# Designing a minibinder for a Rhodobacter capsulatus protein

The target is the uncharacterized 27.7 kDa protein in the nifB 3' region of Rhodobacter capsulatus.

Target sequence: MPEGPEPLDWTGQALECGACRFQDLLESGHCGLGWSCLNDRYAKRIERFFLLNPELADENLGHPYFETRVQAARTASVFRLPRLLADEDPAVRGMAVLRLPAAHAERLIRDPDRAVRIAVAHRLPPGGLLPMLQDKDGHVRLIVARRAETGMLPMLCADPDPEVRAEVARRIDPAFLDRFRTDPEPLVRRVAARRRPGLFVADDDLRVRHTVAEEGGREELRRLVSDPEDIIRETAIQRLAHLKE

Starting binder sequence: MSRRARRFLKSEELRSFYEVLDEELKEDVERKLRSPRGRRSFARKMSGEPKSSSRLFLRFLEWLFTS

Backbone model:
């Protein structure tokens, strides 16, 4: 028995191979009910059809069924794909983004689908990410924080997502790291503390101060040998002894 | 495709998503699957029954392009 759901066409109706335009393909073994079929509802059977009959992909990029358009887009001529950047279905637009040169991704910067915009943010060059700094989706903004030119990063210091702020703190020009002293999230302050420990010697959070003990220089360590927490004092004393040697 | 990627991209659907990628993106898949963090996120993101192959593809894109 064929894998997948009952062999029905993309509208849910019975497949009529006897009335199909592809009698020659059926006879030559290039399609078959429940196995390889342009008209099927099941993507794997459609995919197989275009693998066996790649010359038919281009003419099916306008098919009314989105699964057929996605599968056709996998094998169609690259020169035919730019029209799919305006397709109503996000999987079709996503396939086009993957197959077209990366410069085409600019056209989808404001795509309504988050998966498409995530792909766009990853494919654009760092200098092209400015329009995506204020994307509504936190994953998009996280990619921007990771990939954008560092001069753009101060605009993200107040981002509502602590993961975005942590990535900003990782990459931002050190002159801006004092902005993170009052960040409400200790994980963000720890990232900043690794880069400028002196700003965080008196931090309220034990784990932030532990980061200072691990990363700080002599001046920071001298202050931490009097820290109220044993683990901070022990780390500072040990490191200070090694620095003198 | 590496042996590690073959173990993780078990279904023909996942392998076909990989095969459509250019060489840079194929390398990105390989890199993410070499890390334990990448493998855990793959398992999490790709779990559950998708409504269709196209919806699974969208999940794959999200996994591929997020860290």
């Amino acid at each position: 028995m064929p894998e997948g759901p009952e062999p029905l066409d993309w509208t849910g109706q019975a497949l009529e191979c006897g009335a199909c335009r592809f009698q020659d393909l059926l006879e030559s073994g290039h399609c078959g009910l429940g196995w390889s079929c342009l008209n099927d509802r099941y993507a794997k059977r459609i995919e197989r059809f275009f693998l066996l009959n790649p010359e038919l992909a281009d003419e099916n990029l306008g098919h009314p069924y989105f699964e057929t358009r996605v599968q056709a887009a996998r094998t169609a001529s690259v020169f035919r794909l730019p029209r799919l950047l305006a397709d109503e279905d996000p999987a079709v637009r996503g396939m086009a983004v993957l197959r077209l040169p990366a410069a085409h991704a600019e056209r989808l910067i404001r795509d309504p689908d988050r998966a498409v915009r995530i792909a766009v943010a990853h494919r654009l060059p760092p200098g092209g990410l400015l329009p995506m700094l204020q994307d509504k989706d936190g994953h998009v903004r996280l990619i921007v924080a990771r990939r954008a030119e560092t001069g753009m990063l101060p605009m993200l210091c107040a981002d509502p997502d602590p993961e975005v702020r942590a990535e900003v703190a990782r990459r931002i020009d050190p002159a801006f790291l004092d902005r993170f002293r009052t960040d409400p999230e200790p994980l963000v302050r720890r990232v900043a503390a690794r880069r400028r420990p002196g700003l965080f010697v008196a931090d309220d959070d034990l784990r932030v101060r532990h980061t200072v003990a691990e990363e700080g220089g002599r001046e920071e360590l001298r202050r931490l040998v009097s820290d109220p927490e044993d683990i901070i004092r022990e780390t500072a004393i040990q490191r200070l002894a090694h620095l003198k040697e | 495709m590496s042996r590690r990627a073959r173990r993780f991209l078990k279904s023909e659907e996942l392998r076909s998503f990989y095969e459509v990628l250019d060489e840079e993106l194929k390398e990105d898949v390989e890199r993410k699957l070499r890390s334990p963090r990448g493998r855990r996120s793959f398992a999490r993101k790709m779990s559950g029954e998708p409504k269709s192959s196209s919806r699974l593809f969208l999940r794959f894109l999200e996994w591929l392009f997020t860290s």

Every structure and outcome below is a computed prediction, with nothing measured in a laboratory.

(1) The binder replacements E13->F + S53->R, in helices 2 and 5, come out behind the starting design in the prediction. An acid becomes aromatic and a small polar residue becomes long and basic, but neither binder is placed reliably on the target, so contacts cannot explain the difference. The start remains the working design.

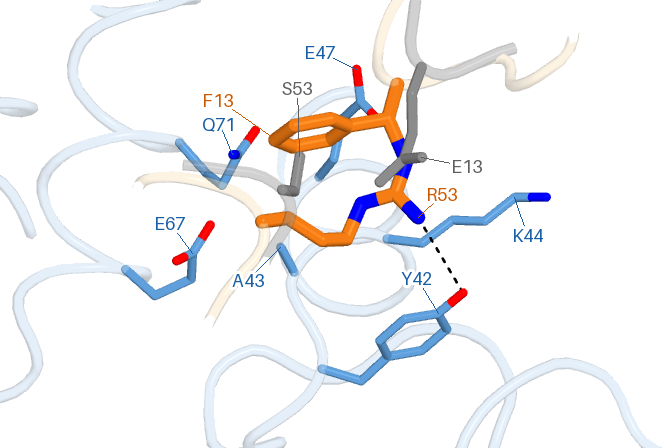
S53->R and E13->F with target Y42, A43, K44, E47, E67 and Q71; old side chains are gray, new ones orange and target residues blue. Dashes in these pictures mark polar contacts in a single prediction; the text goes by what most predictions agree on, which may be fewer bonds.

(2) With S16->Y + D28->N + F65->M, predicted binding is weaker. The variant adds a ring to helix 2, removes a charge from helix 3 and takes a ring from helix 5. Its placement is also uncertain, leaving the cause open, and nothing is kept.

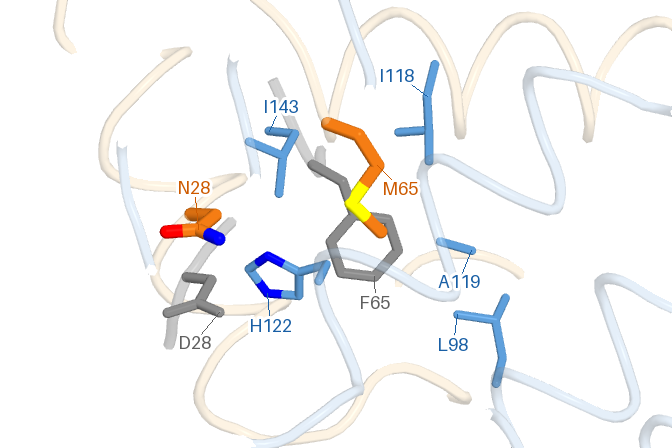
F65->M and D28->N with target L98, I118, A119, H122 and I143.

(3) K26->R + D28->E + S41->Q leaves the prediction about level. These replacements in helices 3 and 4 preserve charge and polarity, and there is still no dependable model of the complex. The working design is unchanged.

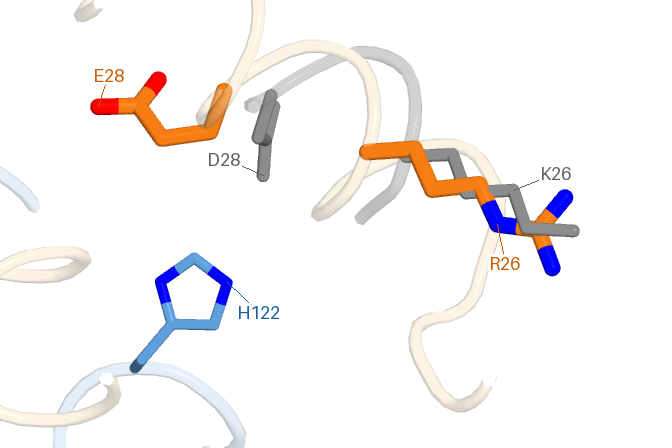
D28->E and K26->R with target H122.

(4) D28->R + S53->F + E62->I is predicted to improve binding greatly, and the binder now takes a definite position. In helix 5, F53 lies against target A43, V70, Q71 and R74, while its backbone hydrogen-bonds to target E67. Further along, I62 meets target A115 and I118, and R28 in helix 3 rests on target H122. Two new nonpolar side chains plausibly anchor helix 5 near both ends, though no single replacement can be credited. This variant becomes the working design.

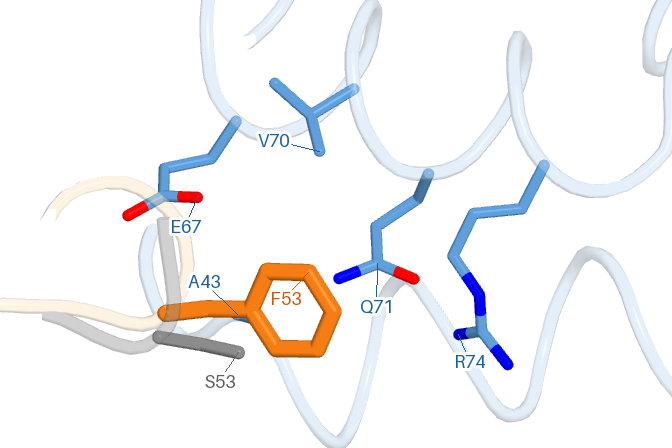
S53->F with target A43, E67, V70, Q71 and R74.

(5) R28->E + P50->S + I62->E falls far behind in the prediction. Binder E62 keeps target A115 and forms a salt bridge with target R114, but loses target I118, as does binder T66. E28 gives up target H122, while loop position 50 makes no lasting contact in either form. Elsewhere, binder L21 gains target L98, F57 leaves target A91, and K45 approaches the similarly charged target R114. The salt bridge apparently cannot repay the lost packing and possible repulsion, and the variant is dropped.

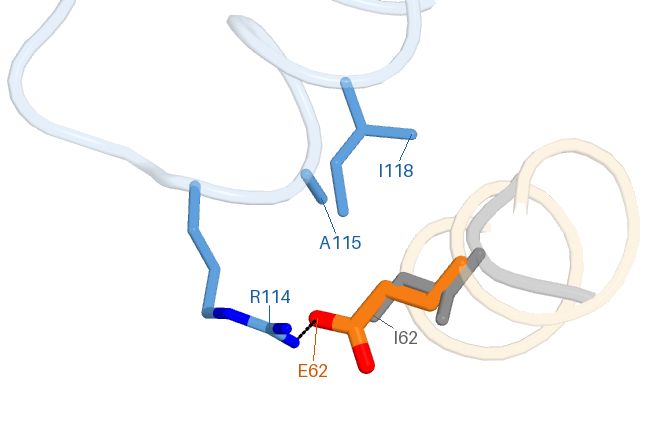
I62->E with target R114, A115 and I118.

(6) Predicted binding is much weaker with S16->R + R55->W + T66->E. In the working design, S16 hydrogen-bonds to target E47 and R74, R55 forms a salt bridge with target D89, and T66 sits against target I118 and H139. The variant has no trustworthy placement, so only these old contacts offer clues. Arginine may crowd or repel target R74, tryptophan cannot form the salt bridge, and glutamate may suit target I118 poorly. None is retained.

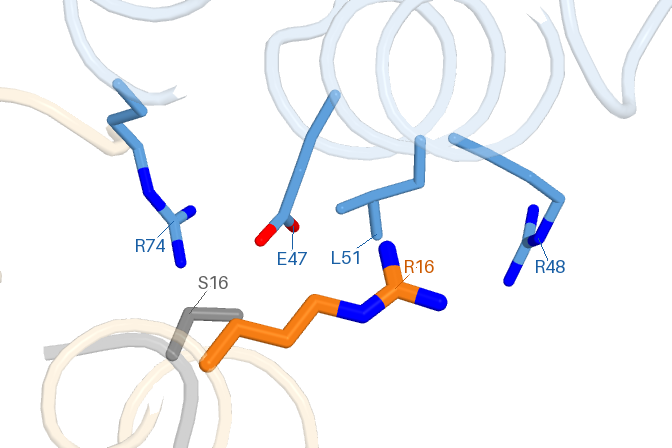
S16->R with target E47, R48, L51 and R74.

(7) F53->H + R55->N + F57->H is predicted to impair binding severely. In the working design, F53 covers the patch around target V70, and F57 covers target A91, G94, M95 and L98. Histidine keeps a ring but is smaller and more polar, probably a poor match for these surfaces, while asparagine removes the charge that pairs with target D89. The variant cannot be positioned with confidence and is set aside.

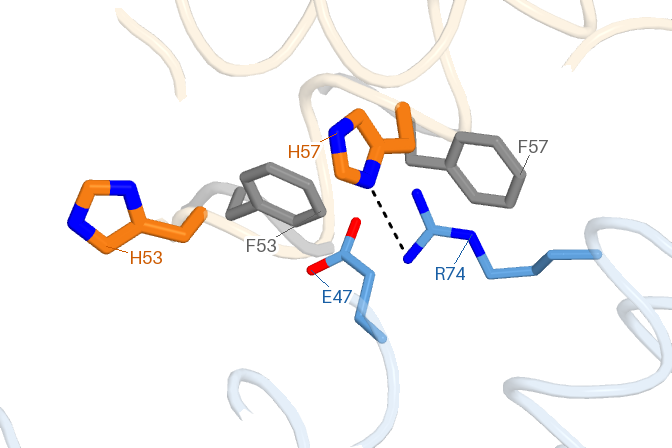
F57->H and F53->H with target E47 and R74, the old binder overlaid on the new pose.

(8) The variant L21->R + F57->H + F65->N comes out far behind in the prediction. Before the change, binder F65 nestles among target L98, I118, A119 and H122. F57 also contacts target L98, which loop residue L21 only grazes. Making all three polar likely strips this nonpolar area of its partners, although the new arrangement is too uncertain to confirm it. The working design stands.

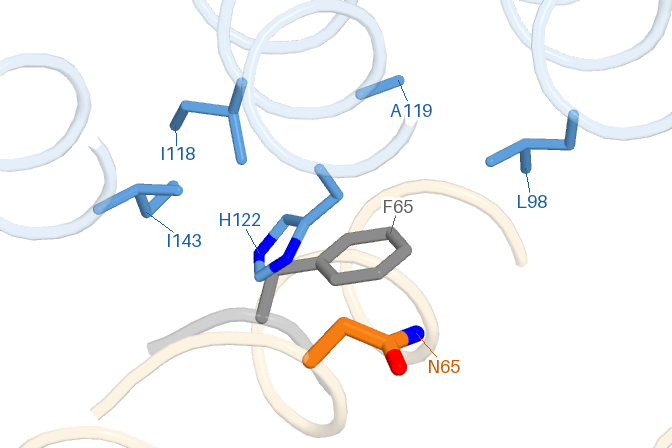
F65->N with target L98, I118, A119, H122 and I143.

(9) For S16->I + V20->Q + L21->Y, predicted binding is far weaker, and no reliable complex emerges. Isoleucine lacks the hydroxyl that S16 offers target E47 and R74. Glutamine puts a polar group where V20 lies against target M95 and R99, and tyrosine adds bulk near target L98. Any of these could unseat helix 2, and all are discarded.

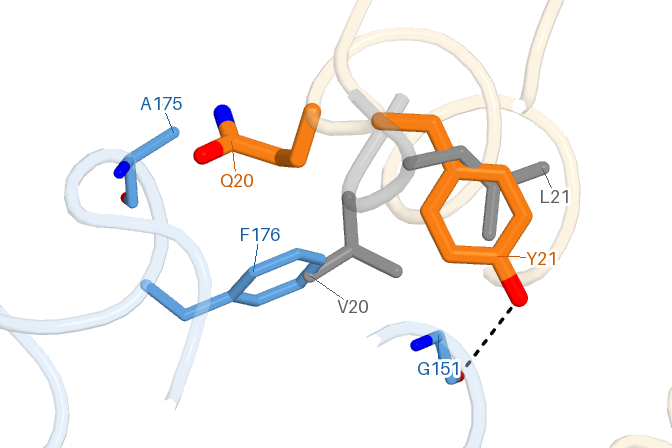
V20->Q and L21->Y with target G151, A175 and F176, the old binder overlaid on the new pose.

(10) E13->S + F53->L + L61->I is predicted to impair binding. Binder L53 keeps the backbone hydrogen bond to target E67, but lies against target A43, K44 and E47, away from V70, Q71 and R74. Position 13 trades a salt bridge with target K44 for a hydrogen bond to target E47, and position 61 exchanges target G94 for A115. Several other contacts shift too. Losing the ring or the salt bridge could explain the decline, and the variant is not kept.

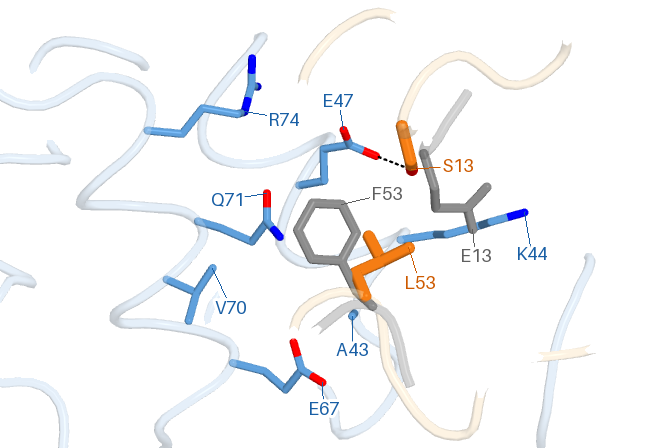
F53->L and E13->S with target A43, K44, E47, E67, V70, Q71 and R74.

(11) E49->S + F57->L + L61->I comes out ahead in the prediction. The smaller L57 holds target A91 and M95 but releases G94 and L98. Binder I61 still covers those two and adds target A115, while loop position 49 has no stable contact before or after. The aliphatic pair may fit this surface better, even though binder S16 and F53 lose their hydrogen bonds to target E47 and E67, respectively. Since L61->I also appears in variant 10, it does not ensure a gain by itself. All three replacements enter the working design.

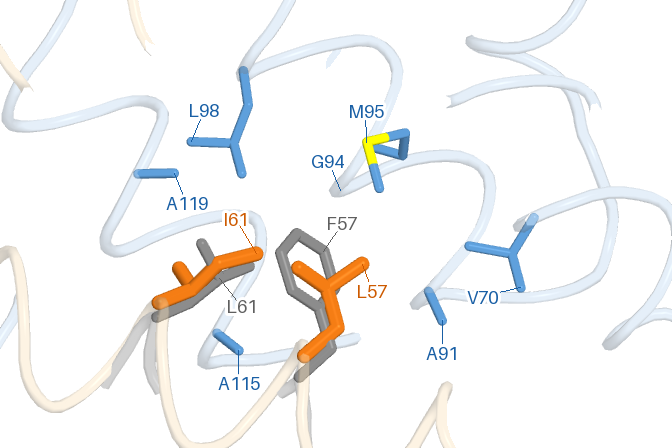
F57->L and L61->I with target V70, A91, G94, M95, L98, A115 and A119.

(12) With L25->Q + S54->A, predicted binding is stronger. Binder A54 gives up serine's side-chain hydrogen bond to target E67 but keeps the backbone one and stays against target F66. Meanwhile, the backbone of F53 regains its bond to target E67. Alanine favors helices and may seat the start of helix 5 better. Q25 in helix 3 only brushes target H122 and R123, much as leucine does, but may also contribute. Both replacements are carried forward.

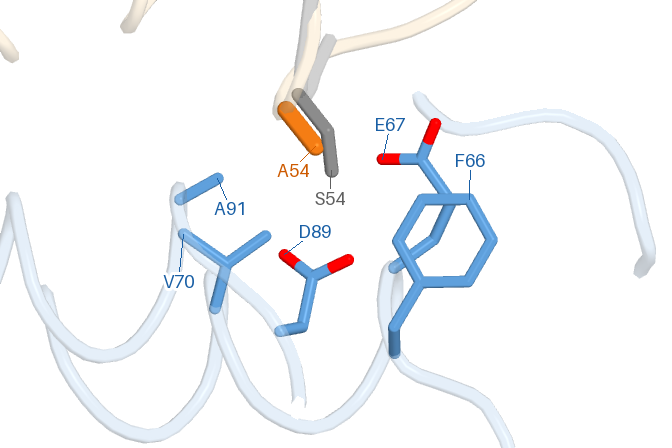
S54->A with target F66, E67, V70, D89 and A91.

(13) F53->R + A54->S + L57->F lands behind the working design in the prediction. Binder R53 forms a salt bridge with target E47 but abandons target V70, Q71 and M95. S54 and F57 recover their earlier contacts, and binder E12 gains a salt bridge with target K44. Added polar bonds again seem not to replace nonpolar packing, although the two reversions may share responsibility. The variant is dropped.

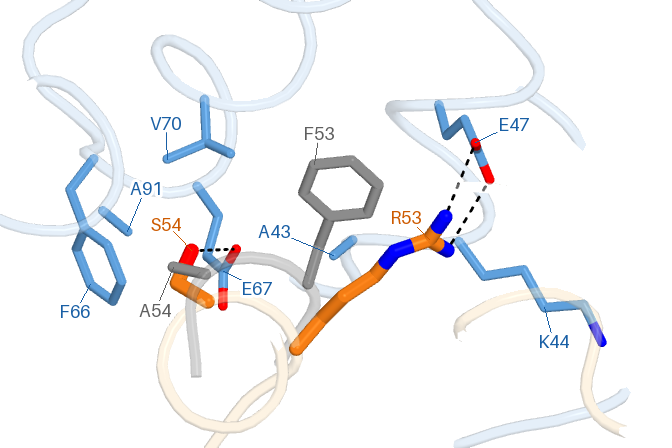
F53->R and A54->S with target A43, K44, E47, F66, E67, V70 and A91.

(14) E13->Y + V20->W + A54->W is predicted to impair binding sharply. Tyrosine removes the charge that pairs with target K44. The tryptophans replace small residues that fit against target M95 and R99 (V20) and target F66 (A54). Crowding is a reasonable guess, but the variant's position is too uncertain to show it. Nothing is carried forward.

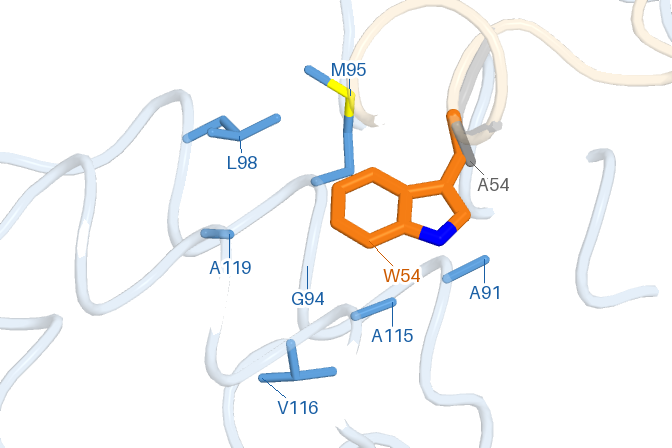
A54->W with target A91, G94, M95, L98, A115, V116 and A119, the old binder overlaid on the new pose.

The best design overall is variant 12, which carries L25->Q + D28->R + E49->S + S53->F + S54->A + F57->L + L61->I + E62->I. It comes out far ahead of the start in the prediction, with a confidently modelled interface.

Final binder sequence: MSRRARRFLKSEELRSFYEVLDEEQKERVERKLRSPRGRRSFARKMSGSPKSFARLLLRFIIWLFTS

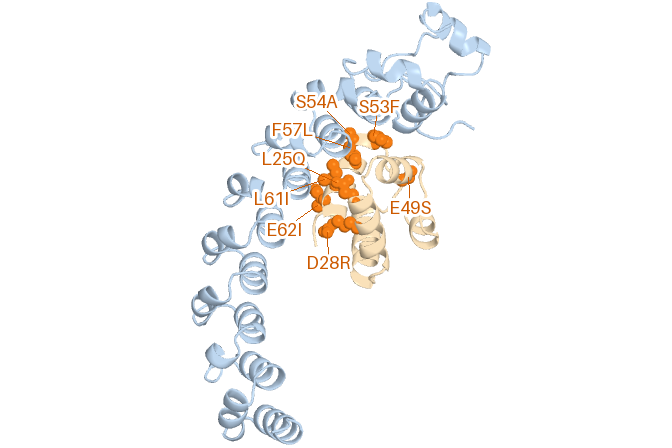
The final complex, with the target pale blue, the binder pale orange and side chains that differ from the start as orange spheres.

The predictions favor a continuous nonpolar face on binder helix 5. It begins with phenylalanine at 53, against target V70, Q71 and M95, and alanine at 54, beside target F66. Both backbones, along with binder S52, hydrogen-bond to target E67. The aliphatic L57, L58, I61 and I62 then cover the target surface around A91, M95, L98 and A115, and binder F65 and T66 finish the strip around target I118.

Alongside it, the favored design keeps compact side chains at 16 and 20, and acids at 13 and 22 that pair with target K44 and R123. Because replacements always come in groups, each preference is an inference. The predictions argue against polar residues in the nonpolar strip, bulky ones at binder positions 16, 20 and 54, and salt bridges gained at the expense of packing at 53 or 62.